The target was a bacterial carrier domain-containing protein.

Target sequence: MTQEEINQRLSQLFKTVFKQPDLEIAPEMTASDVEGWDSITHLDLITAVEGEFNIEINGFDVMGLQNVGDLEKLVARKLEE

Starting binder sequence: NNNAEEAERARKRRIAERLLSLMADLLEEVEGGEELIRRAREKLERDPERTAAAVLDFWEEYIVPNMGELSLEEIIELILEFLEELVQ

Modelled complex:
């Protein structure tokens, strides 16, 4: 799966989870940049990512996520494993 | 209405289960951690609404505000203290 495909699928998940069809993601974006992104919806997003890519995101992975770029890299890493 | 309330309760339970799984990951190498998680899951099964609320409140009150400031070891200590209290 290419980086561009990961980005496109992740972009769609963000729009769905946060109910913002016009939302565009960027690597530097954090929870403070997205309306409705709180501790609860963060976990909803993580669950959606696991289902979309058929990967497991563990507690250490979650604690290391600071922005969208980190999430993209995590997905890429999990798919290589 | 009752359907909306039931859906919200189910959502909170799923999130609490997810949080316990994340805590279990962090406690994997911690002595006693597996037993605490097992007992926490049993409590969530037997008293889901009250237990889920406790788990969510802990995460939002103690973990989220401090996530960027606390070391991993400090986070693990908070989780252990919470789980020990939860399962008593």
């Amino acid at each position: 799966m290419t980086q561009e495909e990961i980005n496109q699928r992740l972009s769609q998940l963000f729009k769905t989870v946060f109910k913002q069809p016009d939302l565009e993601i960027a690597p530097e974006m954090t929870a403070s940049d997205v309306e409705g992104w709180d501790s609860i919806t963060h976990l909803d997003l993580i669950t959606a990512v696991e289902g979309e890519f058929n990967i497991e995101i563990n507690g250490f992975d979650v604690m290391g996520l600071q922005n969208v770029g980190d999430l993209e890299k995590l997905v890429a890493r999990k798919l290589e494993e | 209405n009752n359907n909306a309330e039931e859906a919200e309760r189910a959502r909170k339970r799923r999130i609490a289960e997810r949080l316990l799984s994340l805590m279990a990951d962090l406690l994997e190498e911690v002595e006693g951690g597996e037993e605490l998680i097992r007992r926490a899951r049993e409590k969530l099964e037997r008293d889901p609404e009250r237990t889920a609320a406790a788990v969510l409140d802990f995460w939002e009150e103690y973990i989220v505000p401090n996530m960027g400031e606390l070391s991993l070891e400090e986070i693990i200590e908070l989780i252990l203290e919470f789980l020990e209290e939860l399962v008593q």

All structures and effects described here are model predictions, and none was tested in an experiment.

The first mutant carried E84R in binder helix 4, where the glutamate had no steady contact with the target. When it was introduced, the predicted complex was about as tight as that of the reference, the best design so far and at this point the starting binder. The arginine made no lasting contact either, which probably explains why reversing the charge mattered so little.

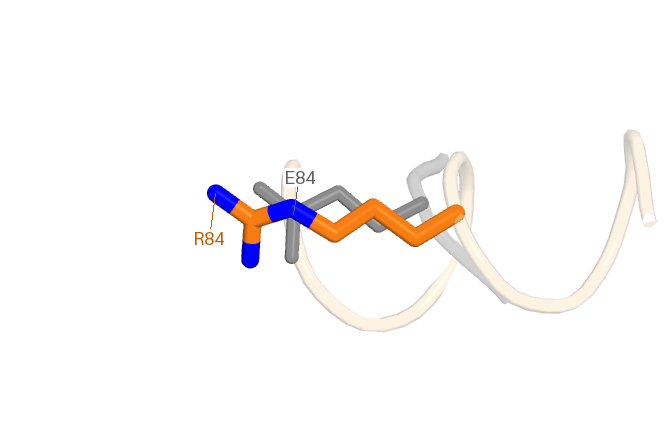
E84R, with no target residue near enough to draw; close-ups show the old side chain in gray, the new one in orange and target residues in blue. Only one of the repeated predictions is pictured each time, with dashes for its possible hydrogen bonds; a bond that most other predictions lack is treated as absent in the text.

L56S, in helix 3, replaced a leucine that lay against target I40. With this mutation, the binder was expected to bind about as strongly, and the reference stood. The serine had no steady partner, suggesting that the leucine's hydrophobic contact was dispensable.

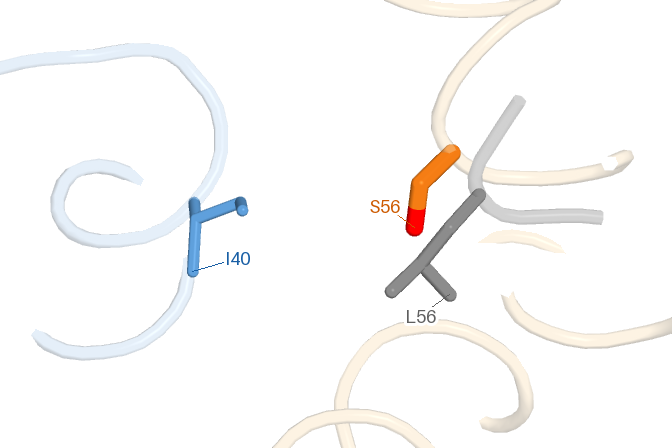
L56S beside target I40.

L22F enlarged a helix 1 residue that touched target G59 and V62. Following this mutation, the modelled complex was more stable, and the mutant became the reference. The ring kept both contacts and reached target L43 and N58, while binder D25 picked up target F60. Fuller coverage of this largely nonpolar patch may have helped in this design.

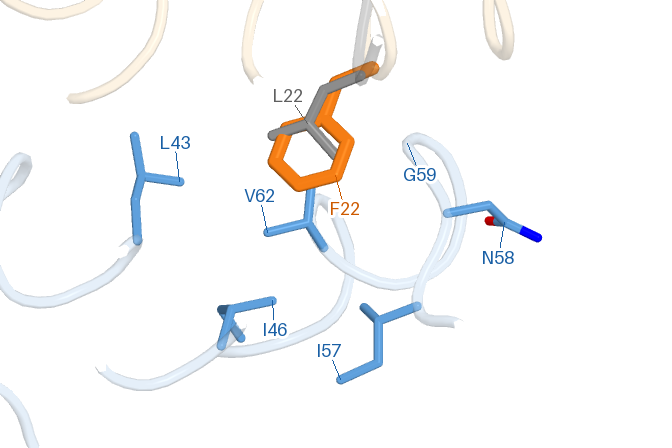
L22F with target L43, I46, I57, N58, G59 and V62.

K12R exchanged a helix 1 lysine that had no regular partner on the target. The mutant's predicted affinity stayed roughly level with the reference, and the lysine was retained. Arginine offered the same charge and likewise found nothing to hold.

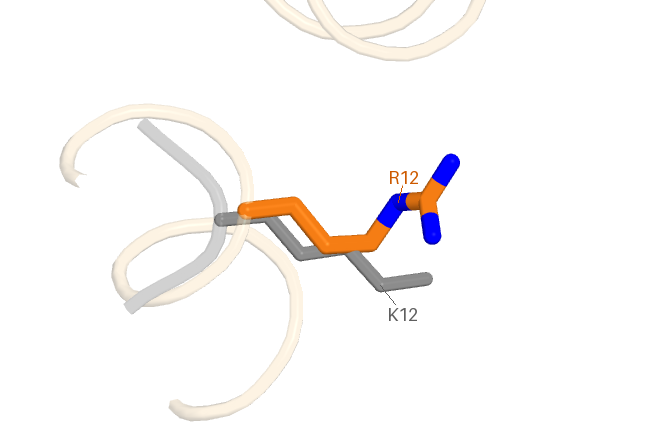
K12R, with no target residue close enough to draw.

D25E lengthened a helix 1 aspartate that rested against target N58, G59 and F60 and hydrogen-bonded to the G59 backbone. The complex with this mutant was predicted to be far less tight, so the mutation was dropped. The binder could not be placed reliably, leaving no new contacts to interpret. The longer side chain may have been awkward in this version of the interface, but the cause was unclear.

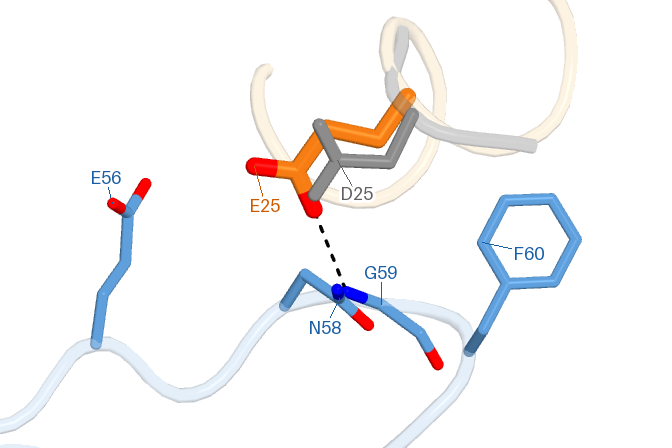
D25E with target E56, N58, G59 and F60.

M67Y altered the loop after helix 3, where the methionine touched target M63. When it was introduced, the modelled complex was much weaker, and the reference was kept. Again no trustworthy binding arrangement emerged. A rigid ring may be harder to accommodate here than a flexible methionine.

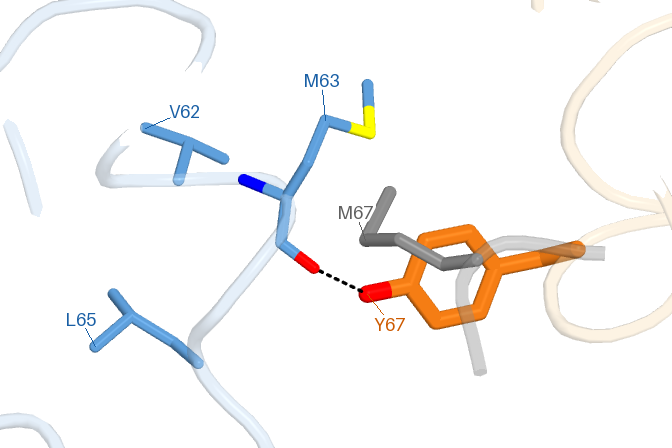
M67Y with target V62, M63 and L65.

E60D shortened a helix 3 glutamate that hydrogen-bonded to target S39. Edited this way, the binder was expected to bind more strongly, and it became the reference. The aspartate bonded to both the side chain and backbone of S39, despite sitting near the like charge of target D38. Binder R18 gained target L43 and binder W59 gained target H42 and V62, while binder M67 left target M63. The shorter acid probably let the binder settle more closely.

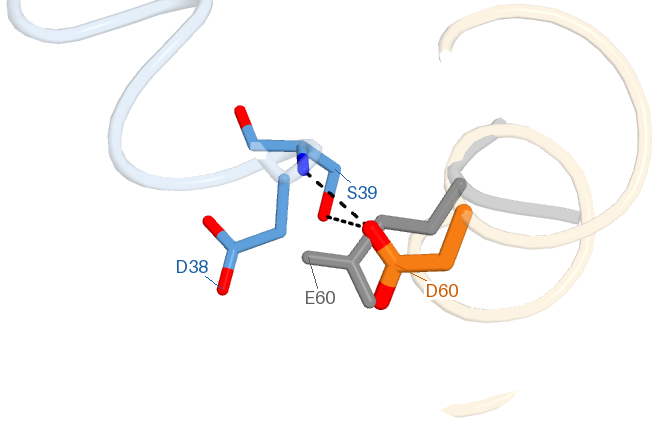
E60D with target D38 and S39, the old binder laid onto the new pose.

L26V trimmed a helix 1 leucine that touched target G59, F60 and M63. Following this mutation, the computed complex was far more stable, and the mutant took over as the reference. Valine kept F60 and M63 but gave up G59. The backbone of binder L56 gained a hydrogen bond to target S39, and binder D25 lost target F60. A compact hydrophobic residue may have allowed better seating across the interface.

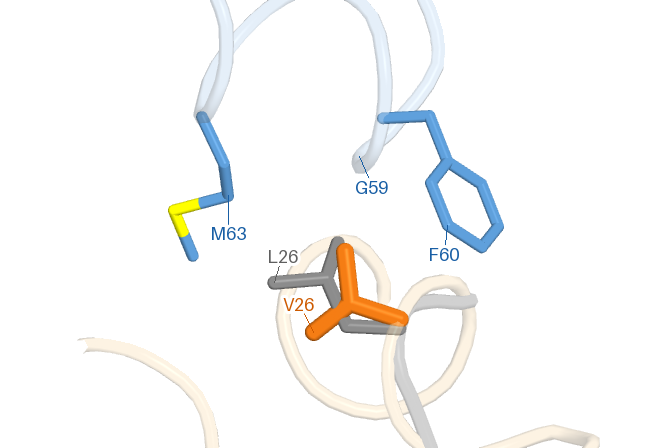
L26V with target G59, F60 and M63.

F22L restored the original leucine in place of the ring touching target L43, N58, G59 and V62. The mutant's predicted affinity remained about level with the reference, so F22 stayed. Leucine lost L43, and binder R18 lost its hydrogen bond to the backbone of target I57. The ring's earlier advantage apparently depended on its surroundings.

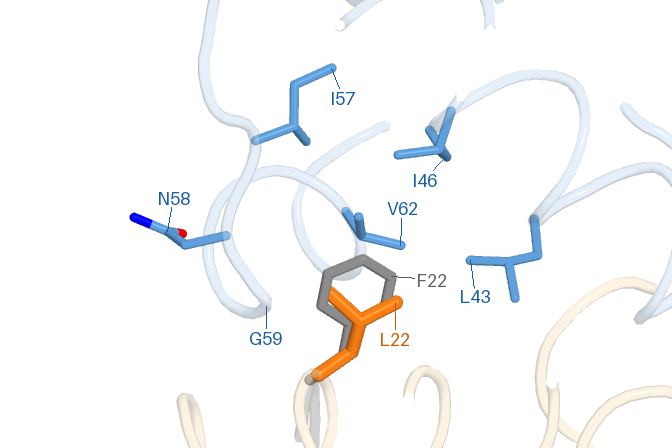
F22L with target L43, I46, I57, N58, G59 and V62.

The next mutant combined R11H, I15V and E17R in helix 1 with I37V in helix 2. Binder R11 had formed a salt bridge with target D44, and binder I15 had touched target I40 and L43; the other two residues had no steady target contacts. The complex was predicted to be tighter, and all four mutations entered the reference. H11 hydrogen-bonded to D44, V15 kept the isoleucine's partners, and R17 and V37 remained uninvolved. Smaller side chains may have suited this end of the interface, but no single mutation could be credited.

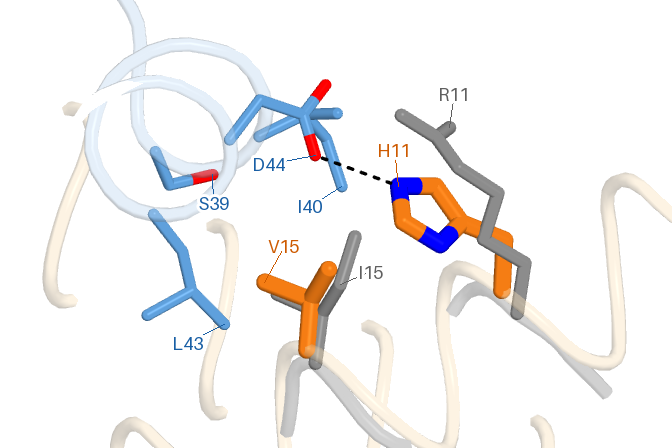
I15V and R11H with target S39, I40, L43 and D44.

R18M in helix 1 was tried with the loop mutations V64H, M67Y and G68Y. Binder R18 had touched target L43, formed a salt bridge with E50 and bonded to the I57 backbone. In the loop, V64 had met target W37, D38 and H42, M67 had met target T30, W37 and Q66, and G68 had grazed target L65 and Q66. When these mutations were introduced, the predicted complex was far weaker, and none was kept.

M18 touched target L43 and I46 but made neither polar link. H64 lost target W37, Y67 touched only target H42, and Y68 lay against target Q66. Elsewhere, the backbone bond from binder L56 to target S39 disappeared. Lost polar anchoring and a crowded loop were both plausible causes.

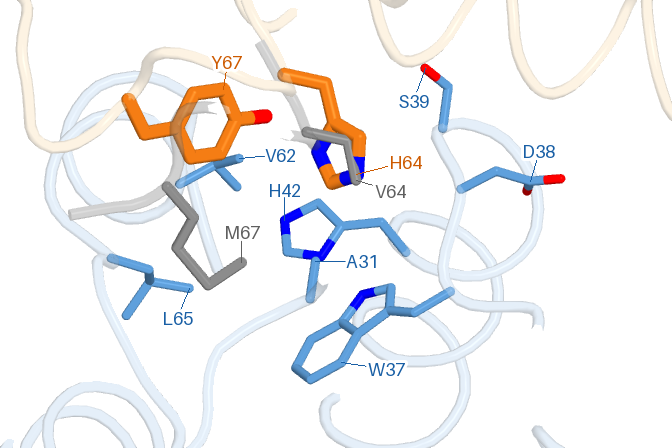
M67Y and V64H with target A31, W37, D38, S39, H42, V62 and L65.

F22L was tried again on the updated reference, where the ring still met target L43, N58, G59 and V62. So edited, the binder was expected to bind about as strongly, and F22 again stayed. Leucine once more missed L43, while binder K12 reached target I40 and binder V26 reached target G59. Either hydrophobic residue seemed adequate by this stage.

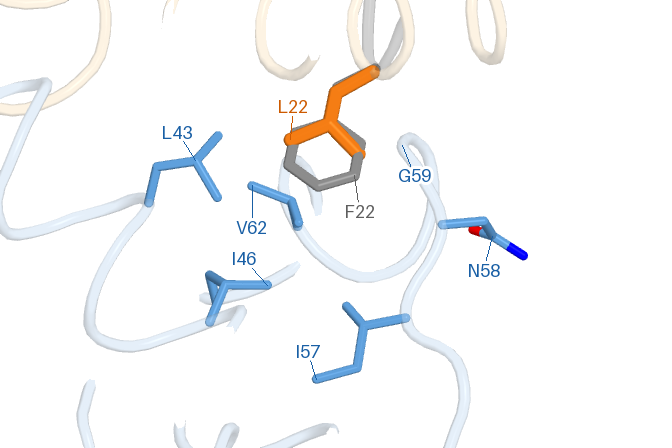
F22L in the updated reference, with target L43, I46, I57, N58, G59 and V62.

D60T replaced the aspartate that sat near target D38 and bonded to the side chain and backbone of target S39. Following this mutation, the modelled complex was much less stable, and D60 was retained. Threonine still touched and hydrogen-bonded to S39, but the bond to its backbone vanished, as did the one from binder L56. Binder V15 and R18 also lost target I40 and L43, respectively. The short carboxylate's hold on S39 probably outweighed any repulsion from D38.

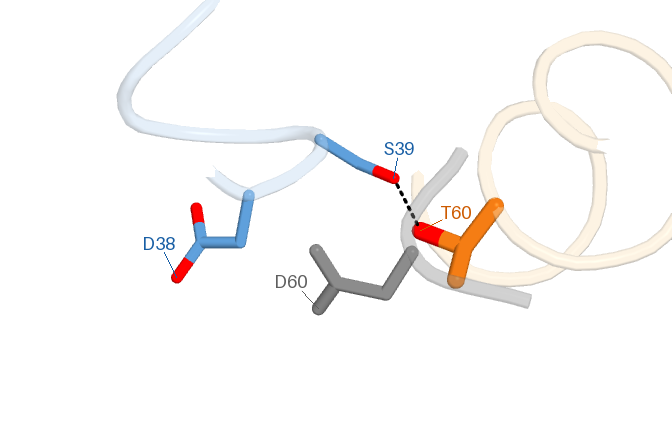
D60T with target D38 and S39.

V64R put a long, charged side chain in the loop, where valine nestled against target W37, D38 and H42. The mutant's predicted affinity sank far below the reference, and the mutation was discarded. Arginine bonded to the W37 backbone and touched D38 and H42, but formed no salt bridge. Binder W59 lost target H42 and binder M67 lost target T30, suggesting that the added bulk displaced its neighbors.

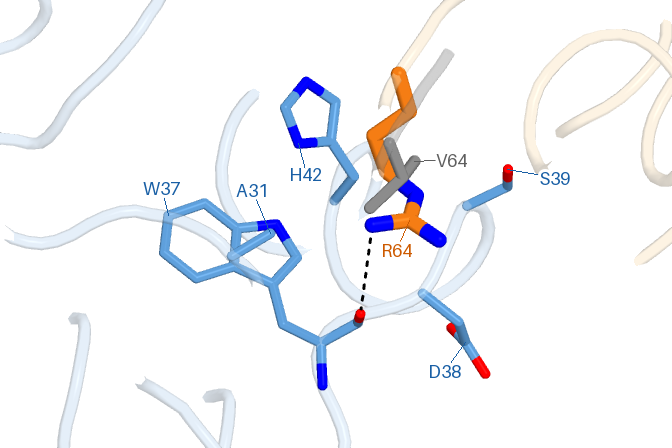
V64R with target A31, W37, D38, S39 and H42.

R18Y, L19K and D25F in helix 1 were combined with I75V in helix 4. Binder R18 had linked to target E50 and I57 and, like binder L19, touched target L43. Binder D25 had bonded to the backbone of target G59, and binder I75 had touched target M63. The complex was predicted to be far less tight, leaving the reference unchanged. No dependable placement was found. Removing polar anchors and putting a charge beside L43 could each have hurt, but their effects were not separated.

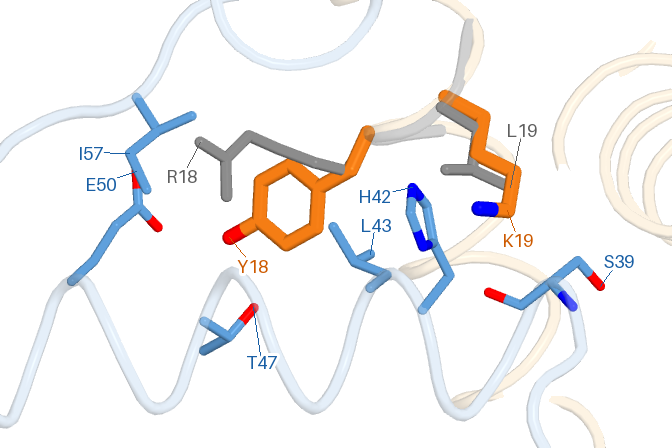
R18Y and L19K with target S39, H42, L43, T47, E50 and I57, the mutant laid onto the earlier design's pose.

Another mutant carried F22Q, D25A, L56I and V64T. Binder F22 had covered target L43, N58, G59 and V62, and D25 had bonded to target G59. Binder L56 had engaged target S39 and I40, and V64 had met target W37, D38 and H42. When these mutations were introduced, the computed complex was much weaker, and they were set aside. Q22 kept only target G59 and T64 only target W37, while A25 and I56 merely brushed the surface. Hydrogen bonds to target S39, D44, I57 and G59 were lost too. This broad thinning of the interface probably explained the drop, with no one mutation singled out.

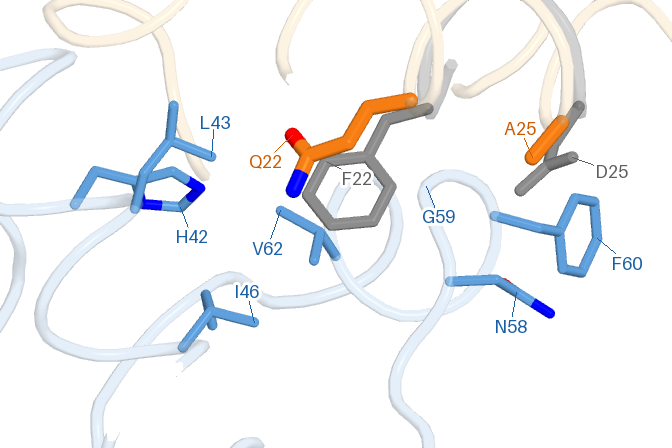
F22Q and D25A with target H42, L43, I46, N58, G59, F60 and V62.

G68Y was tried alone, replacing the loop glycine that skimmed target L65 and Q66. With this mutation, the binder was expected to bind less strongly, and the glycine stayed. Tyrosine touched target T30 and Q66, and its backbone bonded to Q66. However, binder L56, W59 and V64 lost their links to target S39, V62 and H42, respectively. The new contacts seemed to come at the expense of the existing fit.

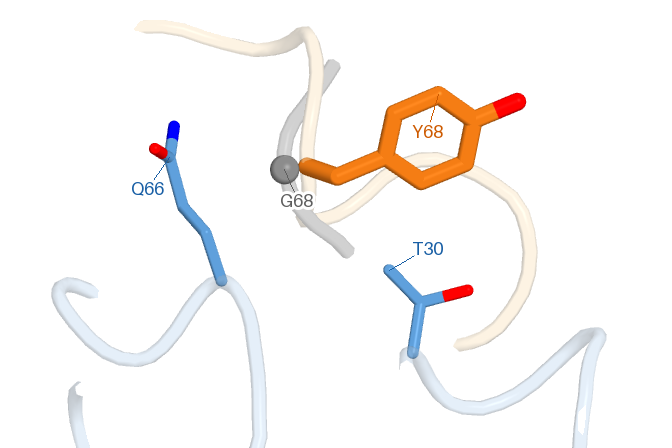
G68Y with target T30 and Q66.

D25E was revisited, with the aspartate now touching target G59 and bonding to its backbone. Following this mutation, the modelled complex was about equally stable, and D25 was retained. Glutamate preserved the bond and also touched target N58, while binder V26 reached target G59. The earlier large penalty thus seemed specific to that design, though the contacts did not show which intervening change had relieved it.

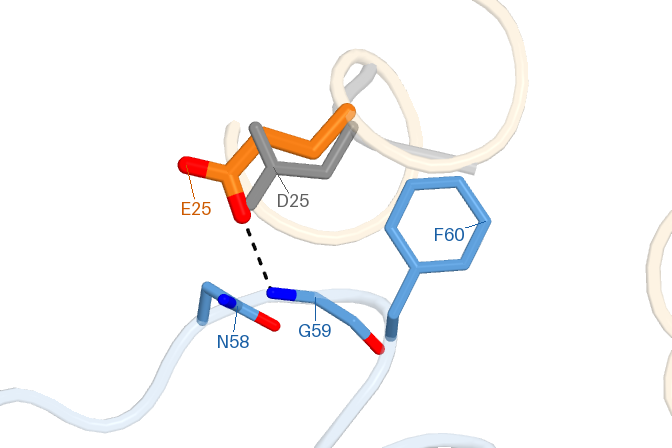
D25E in the updated reference, with target N58, G59 and F60.

The best design overall carried R11H, I15V, E17R, L22F, L26V, I37V and E60D. It was predicted to bind far better than the starting binder, through a confidently modelled interface.

Final binder sequence: NNNAEEAERAHKRRVARRLLSFMADVLEEVEGGEELVRRAREKLERDPERTAAAVLDFWDEYIVPNMGELSLEEIIELILEFLEELVQ

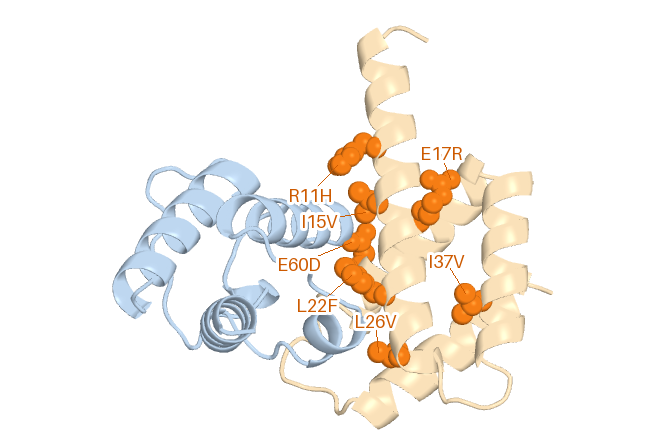
The final complex, with the target pale blue, the binder pale orange and side chains that differ from the start as orange spheres.

The predictions favored a close-fitting hydrophobic face held by polar anchors. Binder V15, L19 and F22 covered target I40, L43 and V62, while binder V26, W59, L72 and I75 covered target F60 and M63. The clearest preferences were for compact valine over leucine at binder position 26, and for aspartate over glutamate or threonine at position 60, facing target S39. Position 22 accepted phenylalanine or leucine in the later designs.

The other anchors were binder H11 to target D44, binder R18 to target E50 and the I57 backbone, and binder D25 to the target G59 backbone. The first two were changed only in combinations, so their individual worth remained uncertain; at position 25, aspartate was the safer acid. In the loop, the predictions favored V64, M67 and G68 and argued against bulkier replacements, even those that added a hydrogen bond. They also disfavored the combinations that stripped polar anchors, and showed no gain from isolated changes to residues that did not reach the target.